# Nanobody mutations against NAD(P)H-dependent oxidoreductase subunit E

The starting design is a 117-residue nanobody (VHH) that sits on a largely helical surface of NAD(P)H-dependent oxidoreductase subunit E from a Dehalococcoidia bacterium. All structures and binding changes here are computed, not measured.

Target sequence: MERVEMMTTVAVDKADEIVDKYEGKSNALIQILLEIQHEDRWLSKEVLTRVGERLATPLSQIYQIATFYKAFSLAPRGQHMVTACMGR

Starting nanobody: QVQLQESGGGLVQAGGSLRLSCAASGSTLSTYLVGWYRQAPGKQRELVAVIGGERTYYADSVKGRFTISRDNAKNTVYLQMDSLRPEDTAVYYCNALDTSGRLPSYWGQGTQVTVSS

Here is the predicted structure of the unmutated complex.
């Protein structure tokens, strides 16, 4: 019932803590995304939206960076692919 | 633990080219996300380009003019800068970011690029 909403709220709260650690500076975007993924194992739309708001960075640019590096996991279903970048 | 040394900066006329180098010691760069950032006087440091594995990202302001590349044998990342403009004038910094998310990033000391008109 509330499980999905509660997990989303917890993930956004954690993302805000990481953004605070870097003082909301947009030049730390990639570091912030890596640390969030380390905690949550993936990058949800809700978390990416919140990071974009906090860093004053368009969501389109957030997704450009999040998709540039294959090890970022943008999908919750099935698998959390972390370090297995198979683009040899 | 990783030490980064930038080089290759200097004074160049508009339309000219420079190649910046970021040489690493203490660890290999092949497993890092390596980026170039720049900071003009009175501005915040901004992302210019990043290389990770075989993939690259460029800021819109430099697409088509700058090329990031890596030479693993030399443990060095390059930024080839062509068609330089006065607005490219800045201190350029190399950054190495461990992809585990557990370690802070590592920064070089910076190299000055000055583009005269």
């Amino acid at each position: 019932m509330e499980r999905v909403e509660m997990m989303t709220t917890v993930a956004v709260d954690k993302a805000d803590e990481i953004v605070d650690k870097y003082e909301g500076k947009s030049n730390a975007l990639i570091q912030i995304l890596l640390e969030i993924q380390h905690e949550d194992r993936w990058l949800s739309k809700e978390v990416l939206t919140r990071v974009g708001e906090r860093l004053a960075t368009p969501l389109s640019q957030i997704y450009q960076i999040a998709t540039f590096y294959k090890a970022f996991s943008l999908a919750p279903r099935g698998q959390h692919m972390v370090t297995a970048c198979m683009g040899r | 633990q990783v030490q980064l040394q930038e080089s290759g900066g200097g004074l160049v006329q508009a339309g000219g080219s420079l190649r910046l180098s970021c040489a690493a010691s203490g660890s290999t760069l092949s497993t890092y996300l390596v980026g170039w950032y720049r900071q003009a006087p009175g501005k915040q440091r901004e992302l210019v380009a990043v290389i990770g594995g075989e993939r690259t990202y460029y800021a819109d302001s430099v697409k088509g003019r700058f090329t990031i590349s890596r030479d693993n044998a030399k443990n060095t990342v390059y930024l080839q800068m062509d068609s330089l403009r006065p607005e490219d004038t800045a201190v350029y910094y190399c950054n190495a970011l461990d992809t585990s998310g557990r370690l802070p990033s590592y920064w070089g000391q910076g190299t000055q690029v000055t583009v005269s008109s």

Numbering is sequential along each chain, with no antibody scheme. The nanobody's L33 (CDR1) and V50, R55 and Y57 (CDR2) gather around target F68, while framework Y37 meets target N27. In CDR3, L97 lies against target I30, Q31 and L34, T99 against target Y69, and R102 against target H38; the L103 backbone hydrogen-bonds to target Q31.

Every mutation is in the nanobody and is made on the incumbent, the best design so far.

## 1. D98A

The D98A mutation decreases the nanobody's predicted affinity for the target. D98, in CDR3, only grazes target L34, yet the alanine mutant cannot be placed reliably. So light a contact does not explain the loss; the aspartate may help shape the loop. The starting design remains the incumbent.

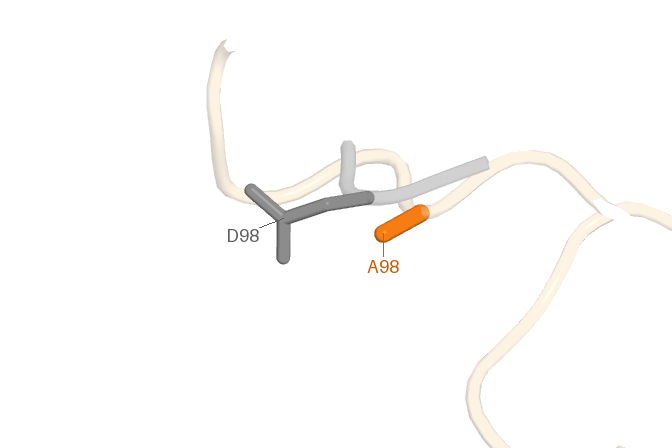
D98A, with no target residue close enough to draw; close-ups show old side chains in gray, new ones in orange and target residues in blue. Each close-up shows one of several predicted models, with close polar atoms joined by dashes; the discussion ignores those that don't recur across predictions.

## 2. L103Y

Predicted binding after L103Y is better than that of the incumbent. The tyrosine keeps this CDR3 position's backbone hydrogen bond to target Q31 and adds contact with target L34, E35 and H38. A large ring with a polar tip plausibly suits this partly greasy, partly polar helix face. Nanobody S105 also gains a hydrogen bond to target Q31, while nanobody R102 leaves target H38. L103Y is carried forward.

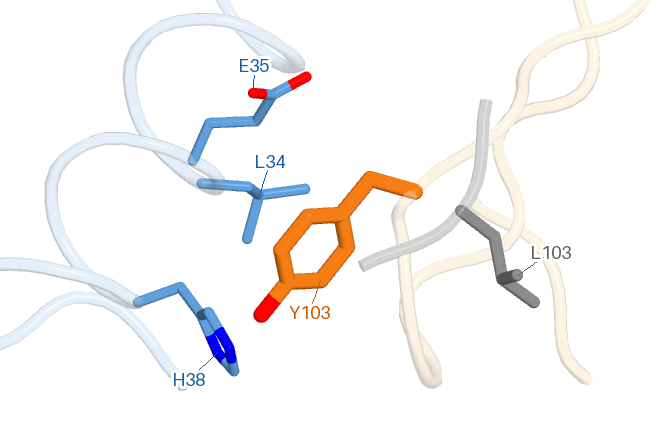
L103Y beside target L34, E35 and H38.

## 3. R55E/G101Y

By the model's reckoning, R55E/G101Y is a stronger binder than the incumbent. In CDR2, R55 touches target F68 and R88 and sits near the like charge of target K70. Glutamate removes that pairing, lies against F68 and K70, and hydrogen-bonds to the K70 backbone. In CDR3, G101 has no consistent contact, whereas tyrosine reaches target H38. Nanobody L33 loses target F68. Either mutation could account for the gain, and both are carried forward.

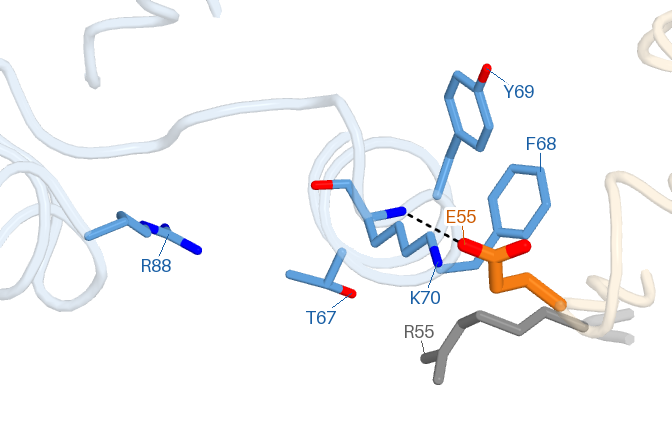
R55E among target T67, F68, Y69, K70 and R88.

## 4. T56M

T56M leaves the nanobody's predicted affinity essentially unchanged. Threonine and methionine alike only brush target F68 from this CDR2 position, so the longer, greasier side chain apparently finds nothing more to hold. The incumbent keeps T56.

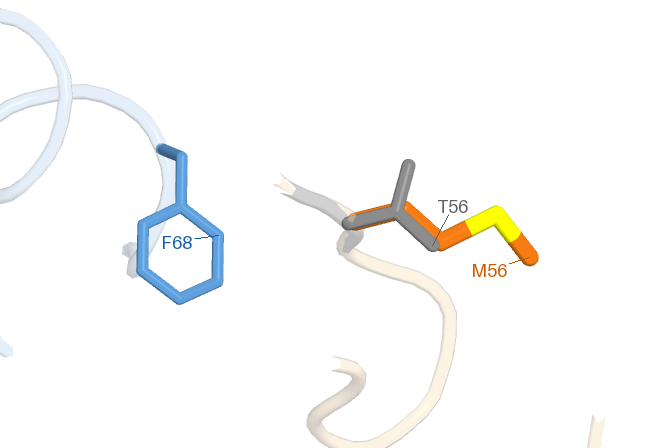
T56M near target F68.

## 5. Y32D

Modelled binding after Y32D is far worse than that of the incumbent. Y32, in CDR1, has no lasting contact with the target, but the aspartate mutant has no dependable binding position. The contacts offer no explanation; the ring may support the nanobody's own loops. The mutation is dropped.

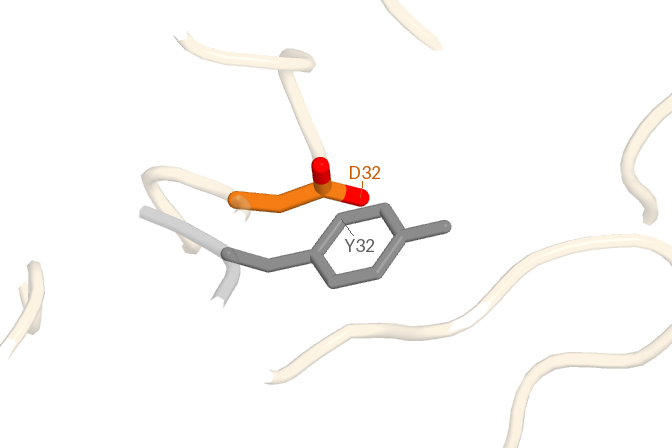
Y32D, with no target residue close enough to draw.

## 6. Y57Q/S105R

The model rates Y57Q/S105R a far weaker binder than the incumbent. Y57, in CDR2, covers target Q64, I65 and F68 and hydrogen-bonds to target Q61, while S105, in CDR3, hydrogen-bonds to target Q31.

The mutant docks differently. Its Q57 meets target R3 and M6, and its R105 forms salt bridges with target D13 and D16 while pressing against the like-charged target R50. These contacts belong to another arrangement and evidently do not make up for the original ones. Neither mutation is kept.

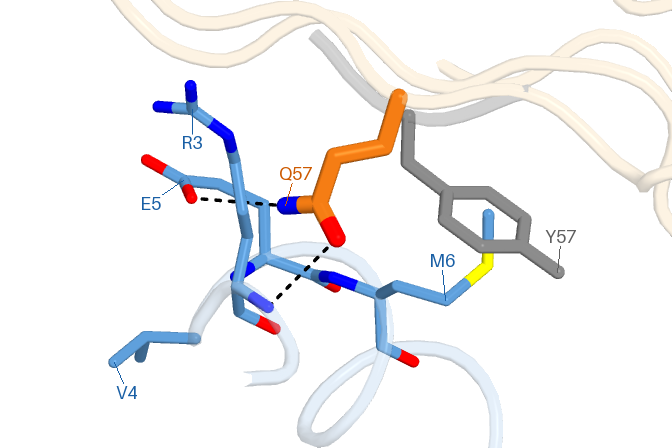
Y57Q with target R3, V4, E5 and M6, the earlier nanobody overlaid on the new pose.

## 7. L97H/T99L

Together, L97H and T99L sharply decrease predicted affinity. In the incumbent's CDR3, L97 nestles against target I30, Q31 and L34, and T99 rests on target Y69. The mutant yields no trustworthy complex. A polar imidazole may suit the hydrophobic I30 and L34 poorly, and leucine may crowd Y69, but the two effects cannot be separated. The incumbent stands.

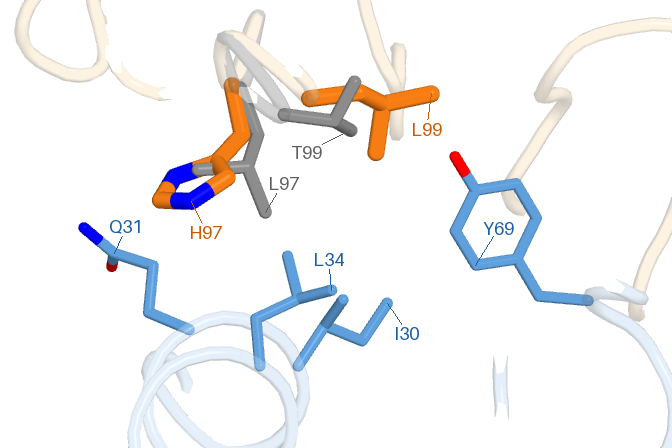
L97H/T99L overlaid on the earlier design's pose, with target I30, Q31, L34 and Y69.

## 8. L97R/Y101D

Computed binding after L97R/Y101D falls far below the incumbent's, and the model cannot settle on a placement. Arginine brings a long, charged side chain to where leucine meets target I30, Q31 and L34, and aspartate removes the ring that touches target H38. Burying a charge between hydrophobic residues is usually costly, though either CDR3 mutation could be responsible. Both are discarded.

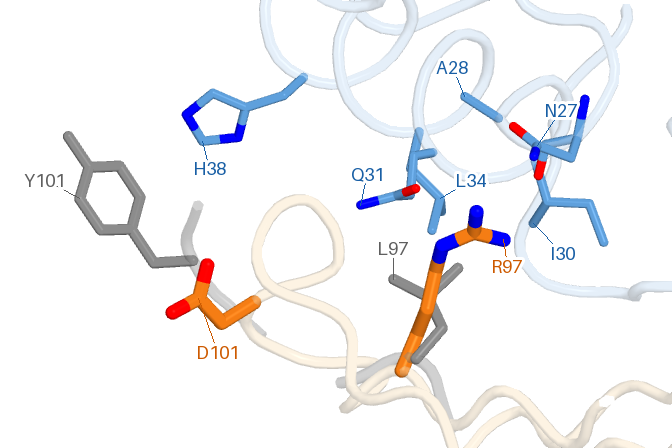
L97R/Y101D overlaid on the earlier design's pose, with target N27, A28, I30, Q31, L34 and H38.

## 9. Y57V/R102N

Y57V/R102N is predicted to be a much weaker binder than the incumbent. Valine still touches target I65 and F68 but loses target Q64 and the hydrogen bond to target Q61. In CDR3, R102 only skims target E35, and asparagine makes no regular contact. Elsewhere, nanobody L33 gains target I30 and nanobody E55 loses target K70. The shorter reach at 57 is a plausible cause, although R102N may contribute. Neither is retained.

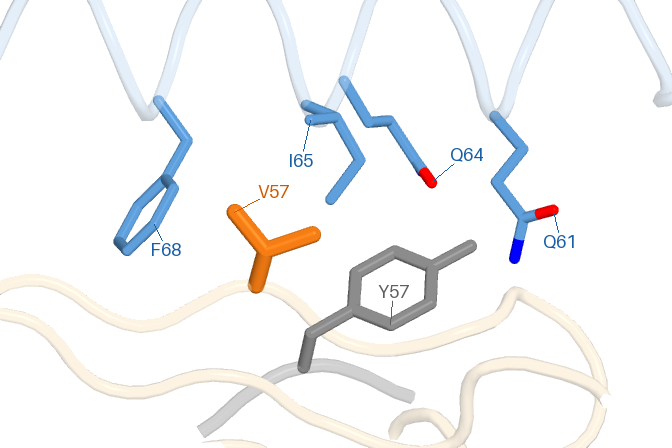
Y57V beside target Q61, Q64, I65 and F68.

## 10. E55R

Restoring arginine with E55R decreases predicted affinity. The arginine still meets target F68 but gives up glutamate's contact with target K70 and the hydrogen bond to its backbone. Nanobody L33 regains target F68 and nanobody T99 hydrogen-bonds to target Y69, without making up the difference.

Because Y101 is still present, this mutant isolates position 55 and shows that glutamate helps in its own right, probably because an acid suits the surroundings of K70. E55 stays.

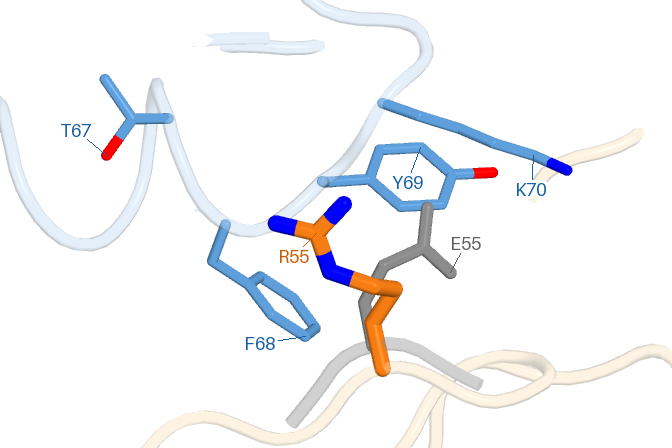
E55R among target T67, F68, Y69 and K70.

## 11. E55Y/Y57D

Predicted binding after E55Y/Y57D is much worse than the incumbent's, with no convincing docked arrangement. Tyrosine at 55 removes the acid next to target K70, while aspartate at 57 puts a short, charged group where a ring covers target Q64, I65 and F68. CDR2 still has an acid and a ring, but they appear not to be interchangeable. The incumbent is unchanged.

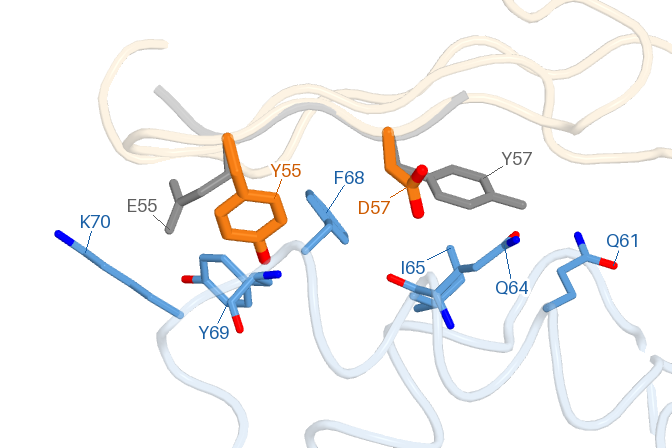
E55Y/Y57D overlaid on the earlier design's pose, with target Q61, Q64, I65, F68, Y69 and K70.

## 12. E55V/T99W

In the model's estimate, E55V/T99W is a far weaker binder than the incumbent, and its position on the target is unresolved. The valine side chain cannot offer glutamate's polar reach toward target K70, and tryptophan may be too bulky for threonine's place against target Y69. The share of each is unknown, and neither is kept.

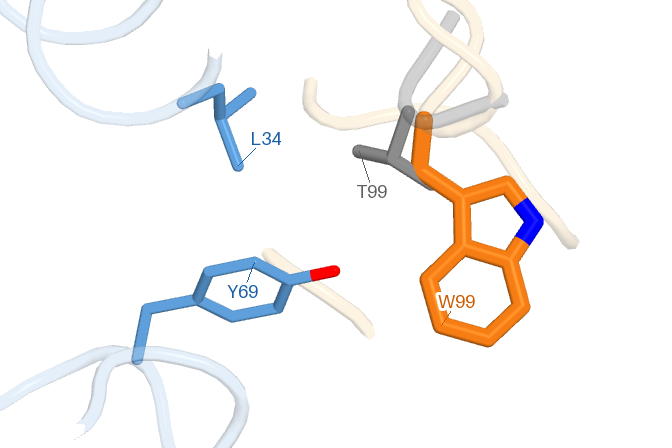
T99W overlaid on the earlier design's pose, with target L34 and Y69.

## 13. T56D/L97P

The T56D/L97P pair greatly decreases computed affinity and leaves no reliable complex. T56 is marginal to target F68, whereas L97 is in close contact with target I30, Q31 and L34. Proline shortens that hydrophobic side chain and constrains the CDR3 backbone, making it the likelier cause, though the new charge at 56 is untested alone. Both are dropped.

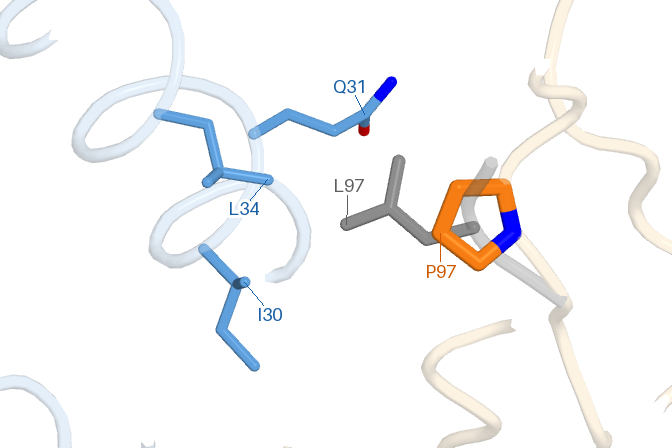
L97P overlaid on the earlier design's pose, with target I30, Q31 and L34.

## 14. Y101N/Y103L

Modelled binding after Y101N/Y103L is far poorer than the incumbent's, and the mutant cannot be docked with any certainty. It loses both CDR3 rings: Y101 against target H38, and Y103 along target L34, E35 and H38. The starting design docks with G101 and L103, so missing rings may not be the whole explanation; asparagine could also disturb the loop. Both tyrosines stay.

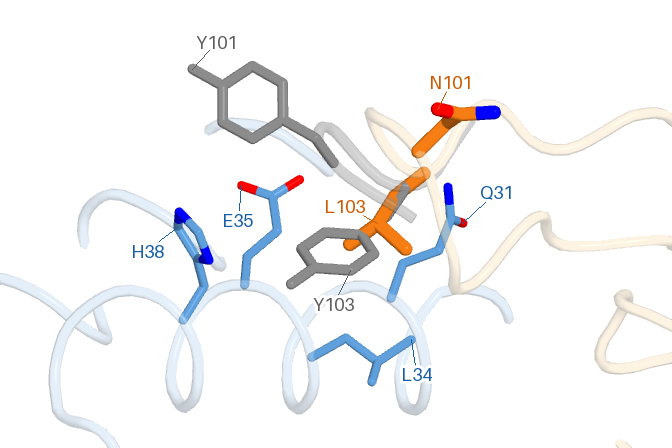
Y101N/Y103L overlaid on the earlier design's pose, with target Q31, L34, E35 and H38.

## 15. T56M/R102P

By the model's reckoning, T56M/R102P is a far stronger binder than the incumbent. The contacts do not show why: position 56 still only brushes target F68, and proline, like arginine, hardly reaches target E35. T56M alone makes no appreciable difference, which points to R102P or to the combination. Proline may stiffen CDR3 between Y101 and Y103, holding both rings ready for the target helix. Both mutations are carried forward.

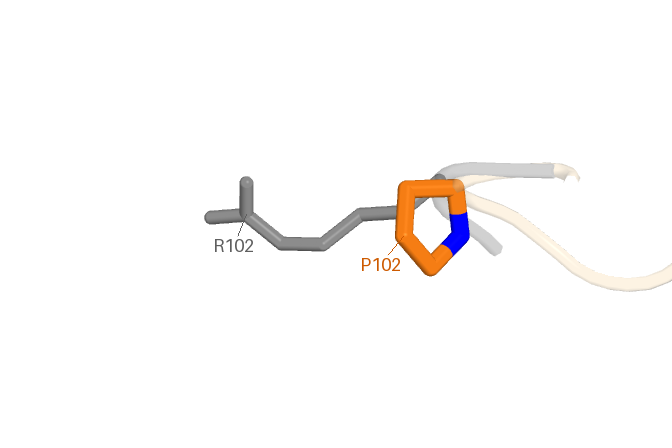
R102P, with no target residue close enough to draw.

## 16. Y57N/S105L

Y57N/S105L decreases the nanobody's predicted affinity. Asparagine keeps target Q64 and F68 but loses target I65 and the hydrogen bond to target Q61. Leucine at 105 makes fuller contact with target Q31, which this incumbent's serine only grazes, while nanobody Y37 loses its hydrogen bond to the target N27 backbone. Reduced coverage at 57 probably matters, though S105L may share the cost. Neither is kept.

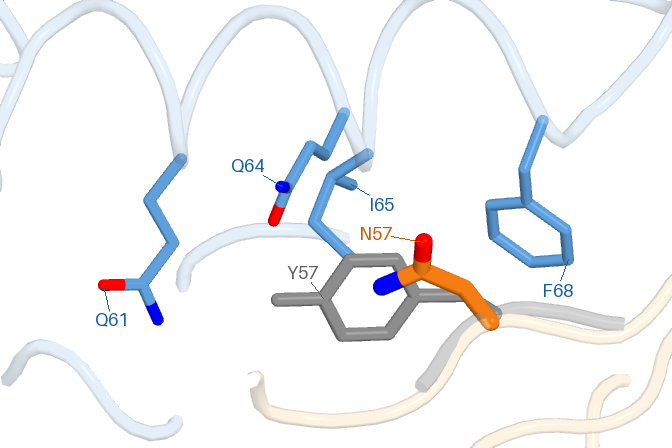
Y57N beside target Q61, Q64, I65 and F68.

## The final design and what the target wants

The best design is R55E/T56M/G101Y/R102P/L103Y. It is predicted to bind far better than the starting design, with a confidently modelled interface.

Final nanobody: QVQLQESGGGLVQAGGSLRLSCAASGSTLSTYLVGWYRQAPGKQRELVAVIGGEEMYYADSVKGRFTISRDNAKNTVYLQMDSLRPEDTAVYYCNALDTSYPYPSYWGQGTQVTVSS

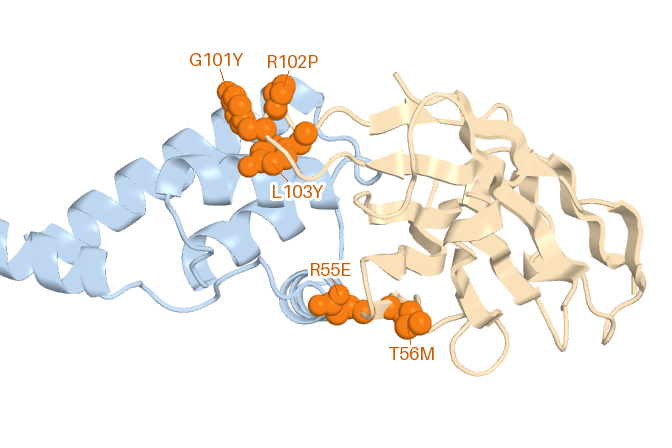
The whole final complex, with the target in pale blue, the nanobody in pale orange and side chains that differ from the start as orange spheres.

Along the target helix from I30 to H38, the predictions favor leucine at nanobody position 97 against I30, Q31 and L34, and tyrosine at 103 across L34, E35 and H38, with its backbone bonded to Q31. Nanobody Y101 adds contact with H38, though its own contribution is not isolated. Proline between the tyrosines is favored, at least alongside M56, possibly for loop shape.

Around target F68, they favor glutamate at nanobody position 55, next to target K70, and tyrosine at 57, large enough to span target Q64, I65 and F68 and hydrogen-bond to Q61. Nanobody V50 bridges target I30 and F68, L33 and T99 meet target Y69, and framework Y37 and W107 meet target N27.

The predictions argue against arginine at nanobody position 55. They also disfavor smaller residues at 57, polar residues or proline at 97, and added bulk at 99, although these appear only in double mutants. Nanobody Y32 and D98 are best left in place: they make little or no target contact, yet the one replacement tried at each lowers predicted binding.